# Substitutions in a minibinder against a Paenibacillus STAS-like domain-containing protein

Target, a STAS-like domain-containing protein from Paenibacillus: MEIKIQNIVGDNCITREDGQKVYELIFPLLQRKDVVTLDFNNIGVFTSPFLNSAIGPLFKDFSREELREQLLFVNINSVGKSLMKIVIENSSRYYSDEKFRKVHDDILSENEDDGEEN

Starting binder: SKAIEKRLAKVVEREEKRQQRFIRRNKKRFEELSKDSGLSIEEVINAAKSAWQQKSKSFQDELVKVLRQ

All structures and binding effects described here are computational predictions, not experimental measurements.

## Asn46Tyr and Gln53Ala

The first design combines Asn46Tyr and Gln53Ala in binder helix 2 and performs about as well as the starting binder in silico. Asn46 only grazes target Asn90 and Phe100, whereas tyrosine lies against both and hydrogen-bonds to Asn90. Alanine at 53 gives up glutamine's hydrogen bond to target Ser48. Gain and loss may cancel, and the starting binder remains the running best.

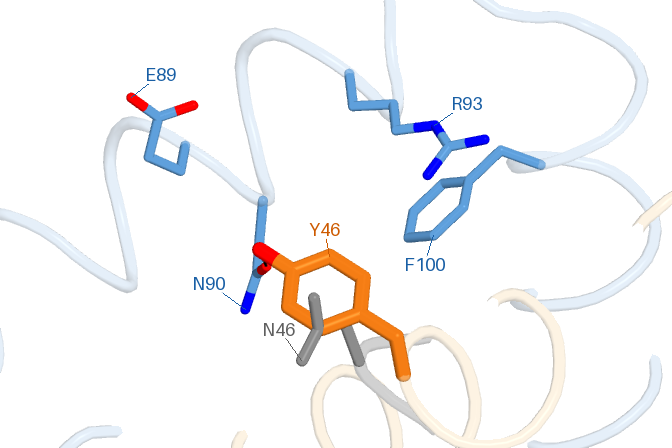
Asn46Tyr near target Asn90 and Phe100, with the old side chain in gray, the new one in orange and target residues in blue. Dashes in these pictures mark polar contacts in a single prediction; a bond that most other predictions lack is treated as absent in the text.

## Leu8Ile and Leu39Glu

With Leu8Ile in helix 1 and Leu39Glu in the following loop, the modelled interaction gets much weaker. Ile8 keeps target Val45 and adds Ile14. Leu39 rests on target Lys99, Phe100 and Val103; glutamate retains only Phe100 of these and forms a salt bridge with target Arg93. The binder also shifts position. Placing a charge on a largely nonpolar patch is a plausible cause, although the substitutions are not separated.

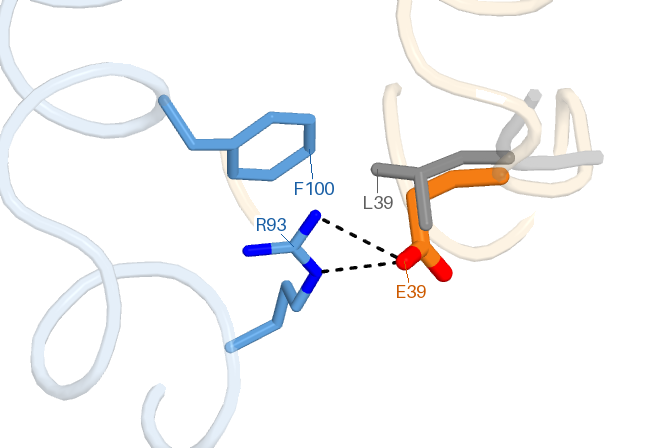
Leu39Glu near target Arg93 and Phe100, with the old binder superimposed on the new pose.

## Leu39Tyr

Leu39Tyr alone is strongly disfavored by the calculation. No reliable binding arrangement emerges, so contacts cannot explain the result. Since glutamate also appears in a poor design, this loop position may need leucine's moderate size and nonpolar character to fit against the target helix.

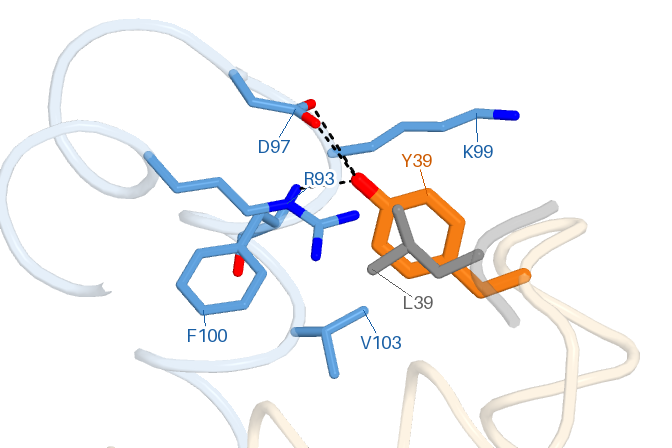
Leu39Tyr near target Lys99, Phe100 and Val103.

## Phe22Trp and Leu67Arg

Phe22Trp in helix 1, together with Leu67Arg in helix 3, outperforms the starting binder in silico and becomes the running best. Tryptophan covers target Ile107 and Asn111, as phenylalanine does. Arg67 preserves leucine's contact with target Ile14 and adds contact with Thr15, a hydrogen bond to the Val9 backbone and a salt bridge with Asp18, although it approaches the target's positive Lys21.

Arginine plausibly suits this site because its aliphatic stem can cover a nonpolar residue while its tip reaches an acid. The gain nevertheless belongs to the pair, and both substitutions are carried forward.

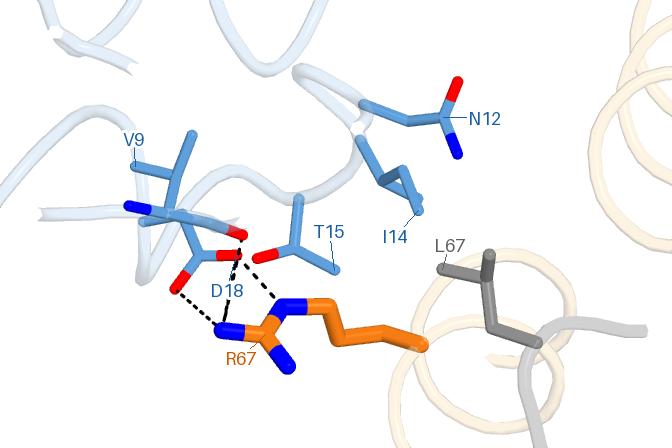
Leu67Arg near target Val9, Ile14, Thr15 and Asp18.

## Arg18Asp and Ala51Arg

A design carrying Arg18Asp in helix 1 and Ala51Arg in helix 2 underperforms the running best in silico. Binder position 18 goes from marginal contact to none that persists. Ala51 nestles among target His104, Ile107 and Leu108, but arginine loses Ile107, as do binder Phe30 and Leu33. The long, charged side chain may disturb the fit around Ile107, though a contribution from Arg18Asp cannot be excluded.

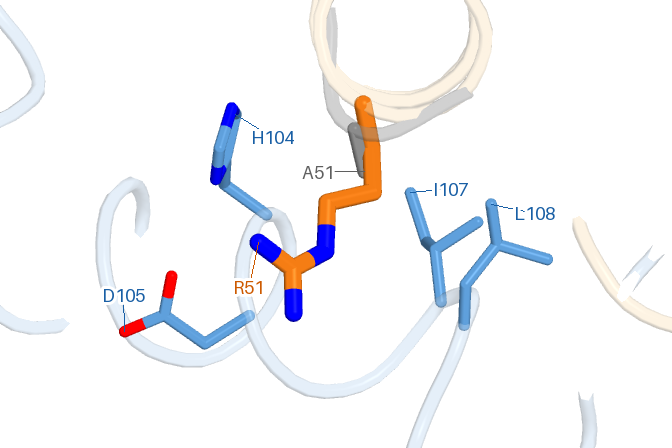
Ala51Arg near target His104, Ile107 and Leu108.

## Phe30His and Ala47Leu

The calculation strongly disfavors Phe30His in helix 1 combined with Ala47Leu in helix 2. The more polar histidine loses phenylalanine's contact with target Ile107. Leu47 adds target Val103 to alanine's partners, Phe100 and His104, but binder Trp22 leaves Ile107 and Leu39 leaves target Lys99. Lost nonpolar contact at 30, crowding at 47, or both could be responsible.

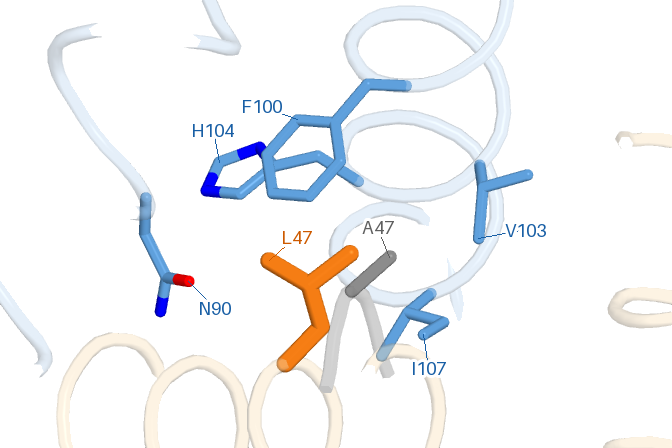
Ala47Leu near target Phe100, Val103 and His104.

## Trp22Arg

Trp22Arg, in helix 1, makes the modelled interaction weaker. The ring's contacts with target Ile107 and Asn111 give way to salt bridges with target Glu110 and Glu112. Exposed ion pairs compete with water, and here they apparently do not repay the loss of an aromatic surface against Ile107.

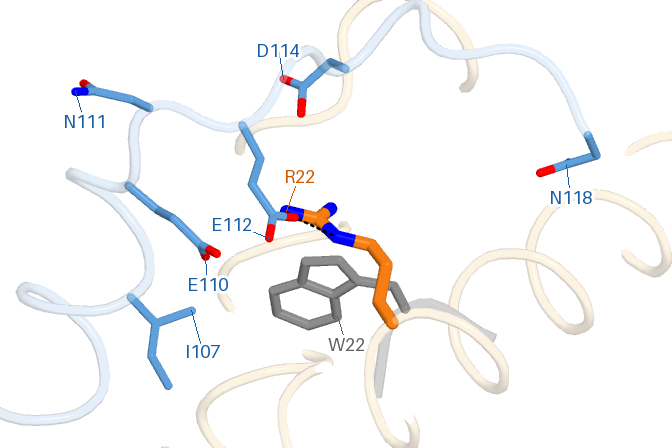
Trp22Arg near target Ile107, Glu110, Asn111 and Glu112.

## Arg21Asn and Trp22Asn

Placing the neighboring substitutions Arg21Asn and Trp22Asn in helix 1 yields a design that underperforms in silico. Binder position 21 has no lasting target contact in either form. Asn22 loses tryptophan's contacts, and binder Ala51 also separates from target Ile107. Although two residues change, the result agrees with Trp22Arg in suggesting that position 22 benefits from a large, nonpolar ring.

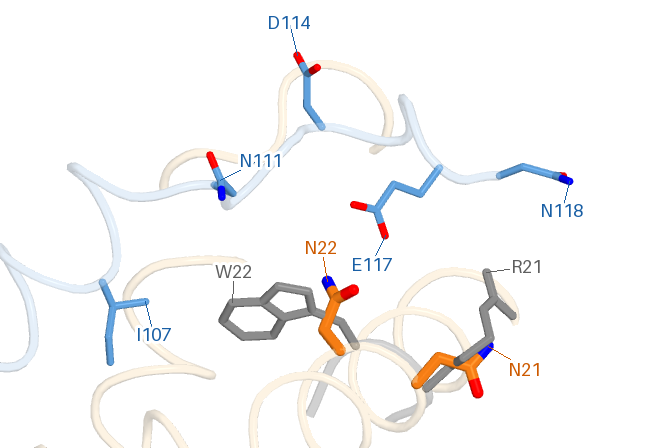
Trp22Asn and Arg21Asn, shown with target Ile107, Asn111 and Glu117.

## Arg29Leu

Arg29Leu, in helix 1, leaves the modelled interaction essentially unchanged. Arginine forms salt bridges with target Asp106 and Glu110, while leucine merely brushes Glu110. These ion pairs therefore appear dispensable, though small contact changes elsewhere may compensate. The running best keeps arginine.

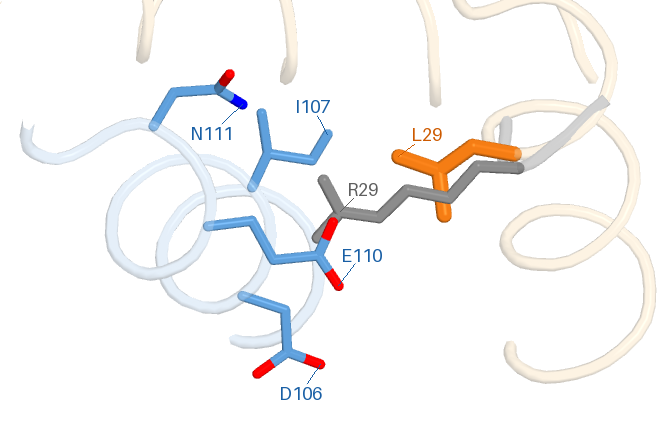
Arg29Leu near target Asp106 and Glu110.

## Ala51Val

The calculation neither favors nor disfavors Ala51Val in helix 2, and it is not carried forward. Valine touches the same target residues as alanine, His104, Ile107 and Leu108, while nearby binder Ala48 loses Ile107. The site seems to accommodate a slightly larger nonpolar group without profiting from it.

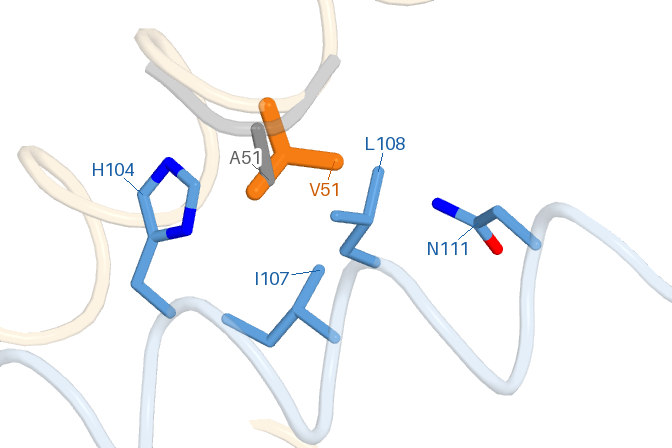
Ala51Val near target His104, Ile107 and Leu108.

## Lys27Arg and Arg29Tyr

Lys27Arg and Arg29Tyr, both in helix 1, give a design level with the running best in silico, and neither is retained. Binder position 27 makes no persistent target contact before or after. Tyr29 gives up the salt bridges but still lies against target Glu110, again suggesting that this position does not need a charge.

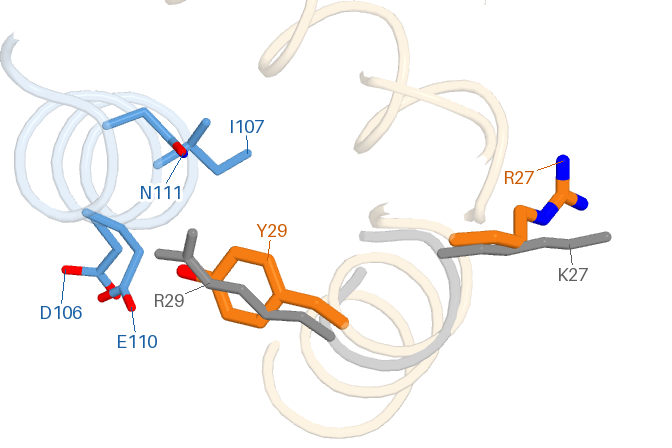
Arg29Tyr and Lys27Arg, shown with target Asp106 and Glu110.

## Arg29Val

With Arg29Val, the modelled interaction gets weaker. Valine forms no sustained target contact in place of arginine's links to Asp106 and Glu110. Charge loss alone is an unlikely explanation, because leucine and tyrosine are tolerated. Valine's shorter reach may matter, as may its branching next to the backbone, which suits a helix poorly.

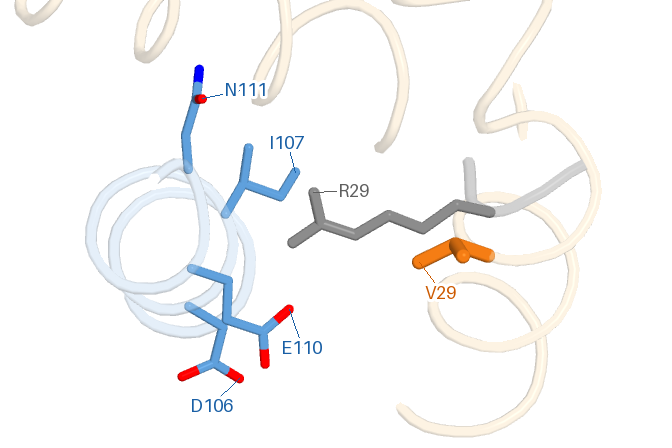
Arg29Val near target Asp106 and Glu110.

## Leu33Ile

Leu33Ile, in helix 1, makes no appreciable difference in silico and is not adopted. Isoleucine preserves leucine's contact with target Ile107 and adds Val103, while binder Val44 loses Val103. Nonpolar contact seems to be redistributed rather than increased.

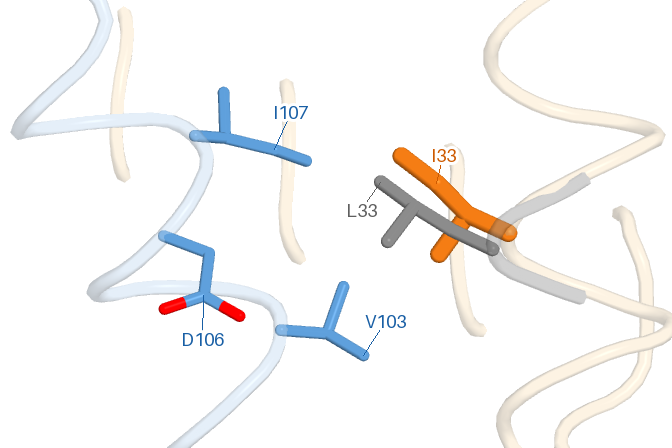
Leu33Ile near target Val103 and Ile107.

## Gln53Asp

The modelled interaction gets stronger with Gln53Asp in helix 2, and this design becomes the running best. In the preceding best, glutamine simply rests against target Ser48. Aspartate keeps that contact, adds target Pro49 and hydrogen-bonds to target Asn52, while a backbone hydrogen bond links it to target Arg16. Binder Gln60 also regains a hydrogen bond to the Arg16 backbone, although Leu63 and Arg67 lose some contacts.

This single substitution accounts for the gain. A likely reason is that the short carboxylate side chain is well placed to accept a hydrogen bond from Asn52, letting this region sit closely against the target.

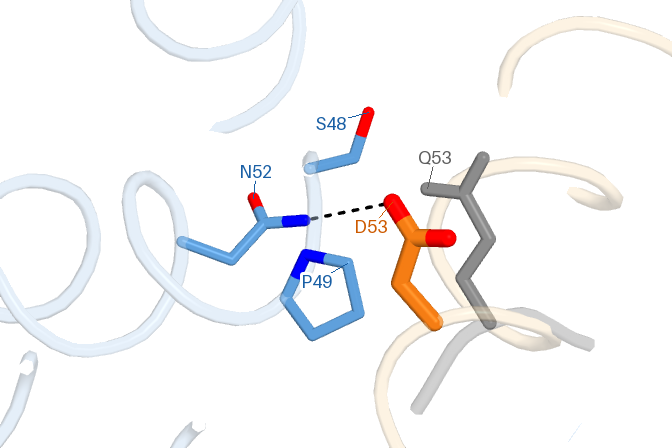
Gln53Asp near target Ser48, Pro49 and Asn52.

## Ala51Gln and Leu63Ala

Pairing Ala51Gln in helix 2 with Leu63Ala in helix 3 produces a design that underperforms by a wide margin in silico. Gln51 hydrogen-bonds to the backbone of target His104 but loses Ile107, as arginine does at this position. Ala63 scarcely reaches target Ile14, which leucine covers, and binder Arg67 loses Ile14 too. Two separate nonpolar patches are disturbed, and either could explain the decline.

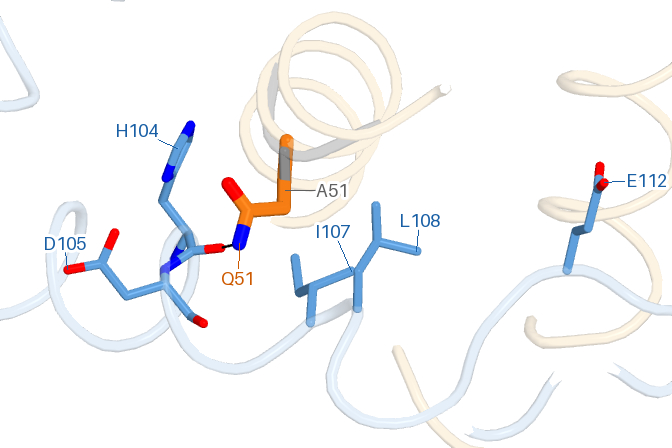
Ala51Gln near target His104, Ile107 and Leu108.

## Lys57Gln

The modelled interaction holds steady with Lys57Gln in helix 3. Lysine makes only glancing contact with target Arg16, whereas glutamine hydrogen-bonds to it. That bond may do little more than replace one to water, and the running best keeps lysine.

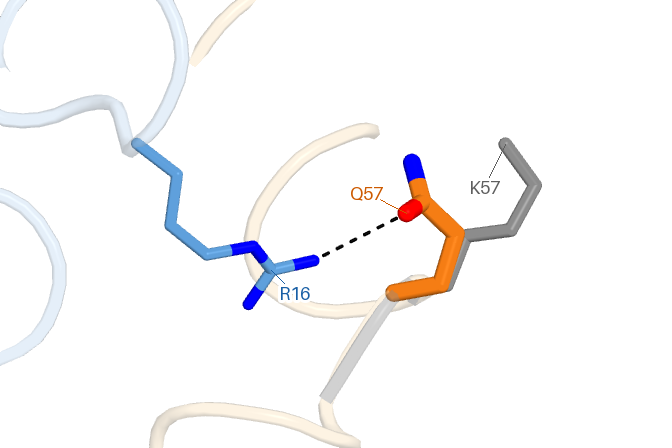
Lys57Gln near target Arg16.

## Arg29Tyr and Trp52Tyr

Arg29Tyr in helix 1, now joined by Trp52Tyr in helix 2, matches the running best in silico without displacing it. Tyr29 loses the salt bridges and the contact with target Ile107, but keeps a hydrogen bond to the target's Asp106 backbone and still touches Glu110. Neither ring at binder position 52 engages the target consistently. Tyrosine again appears an adequate replacement at 29.

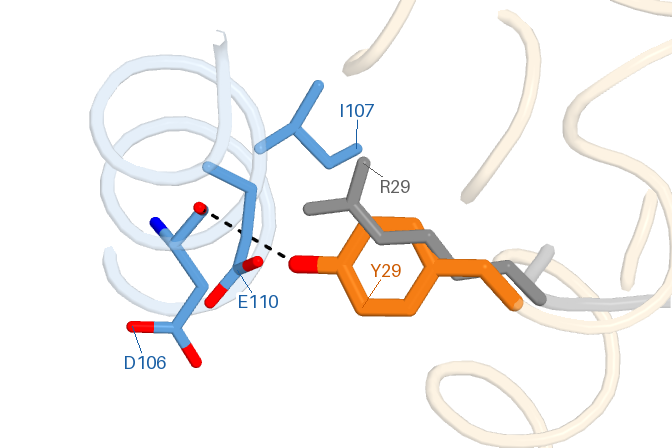
Arg29Tyr near target Asp106, Ile107 and Glu110.

## Arg18Thr and Glu43Asp

For Arg18Thr in helix 1 with Glu43Asp in helix 2, the calculation shows no clear preference, and neither is kept. Both residues at binder position 18 only skim the target's C-terminal tail. Asp43 makes less close contact with target Arg93 than glutamate does but preserves the salt bridge, suggesting that either acid serves.

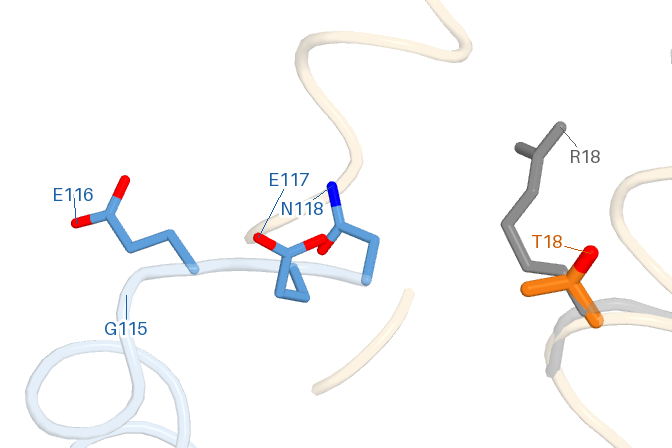
Arg18Thr near target Gly115, Glu116, Glu117 and Asn118.

## Final design

The best design overall carries Phe22Trp, Gln53Asp and Leu67Arg. It far outperforms the starting binder in silico, and its interface is predicted with confidence.

Final binder: SKAIEKRLAKVVEREEKRQQRWIRRNKKRFEELSKDSGLSIEEVINAAKSAWDQKSKSFQDELVKVRRQ

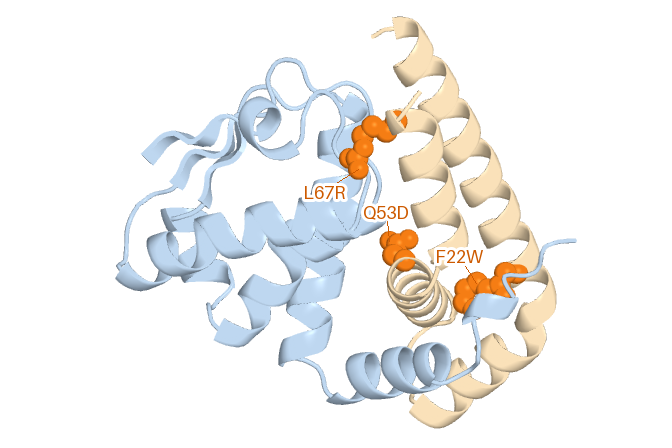
The final complex, with the target in pale blue, the binder in pale orange and the side chains that differ from the start as orange spheres.

## What the predictions favor against this target

The predictions favor nonpolar coverage of the target's helical face formed by Phe100, Val103, His104, Ile107 and Leu108. Ile107 is central, contacted by binder Trp22, Phe30, Leu33, Ala48 and Ala51. The favored pattern is an aromatic ring at 22, leucine or isoleucine at 33, leucine at 39, and alanine or valine at 51. Phe30 and Ala47 also seem worth preserving, although they are only changed together.

A second region combines nonpolar and polar contacts. Binder Leu8, Leu63 and Arg67 cover target Ile14, with Arg67 also pairing with target Asp18; the evidence for these positions comes from paired substitutions. Aspartate at binder position 53, hydrogen-bonded to target Asn52, gives the only predicted gain traceable to one substitution.

Other positions are more permissive. Binder position 29 accepts arginine, leucine or tyrosine, 43 accepts either acid, and 57 accepts lysine or glutamine.

The predictions argue against valine at 29, tyrosine at 39 and arginine at 22. Paired substitutions also caution against asparagine at 22, glutamate at 39, long polar side chains at 51 and truncation of Leu63. Across these designs, a new salt bridge or hydrogen bond does not rescue the modelled interaction when the replaced residue's nonpolar contacts with target Val103 or Ile107 are given up.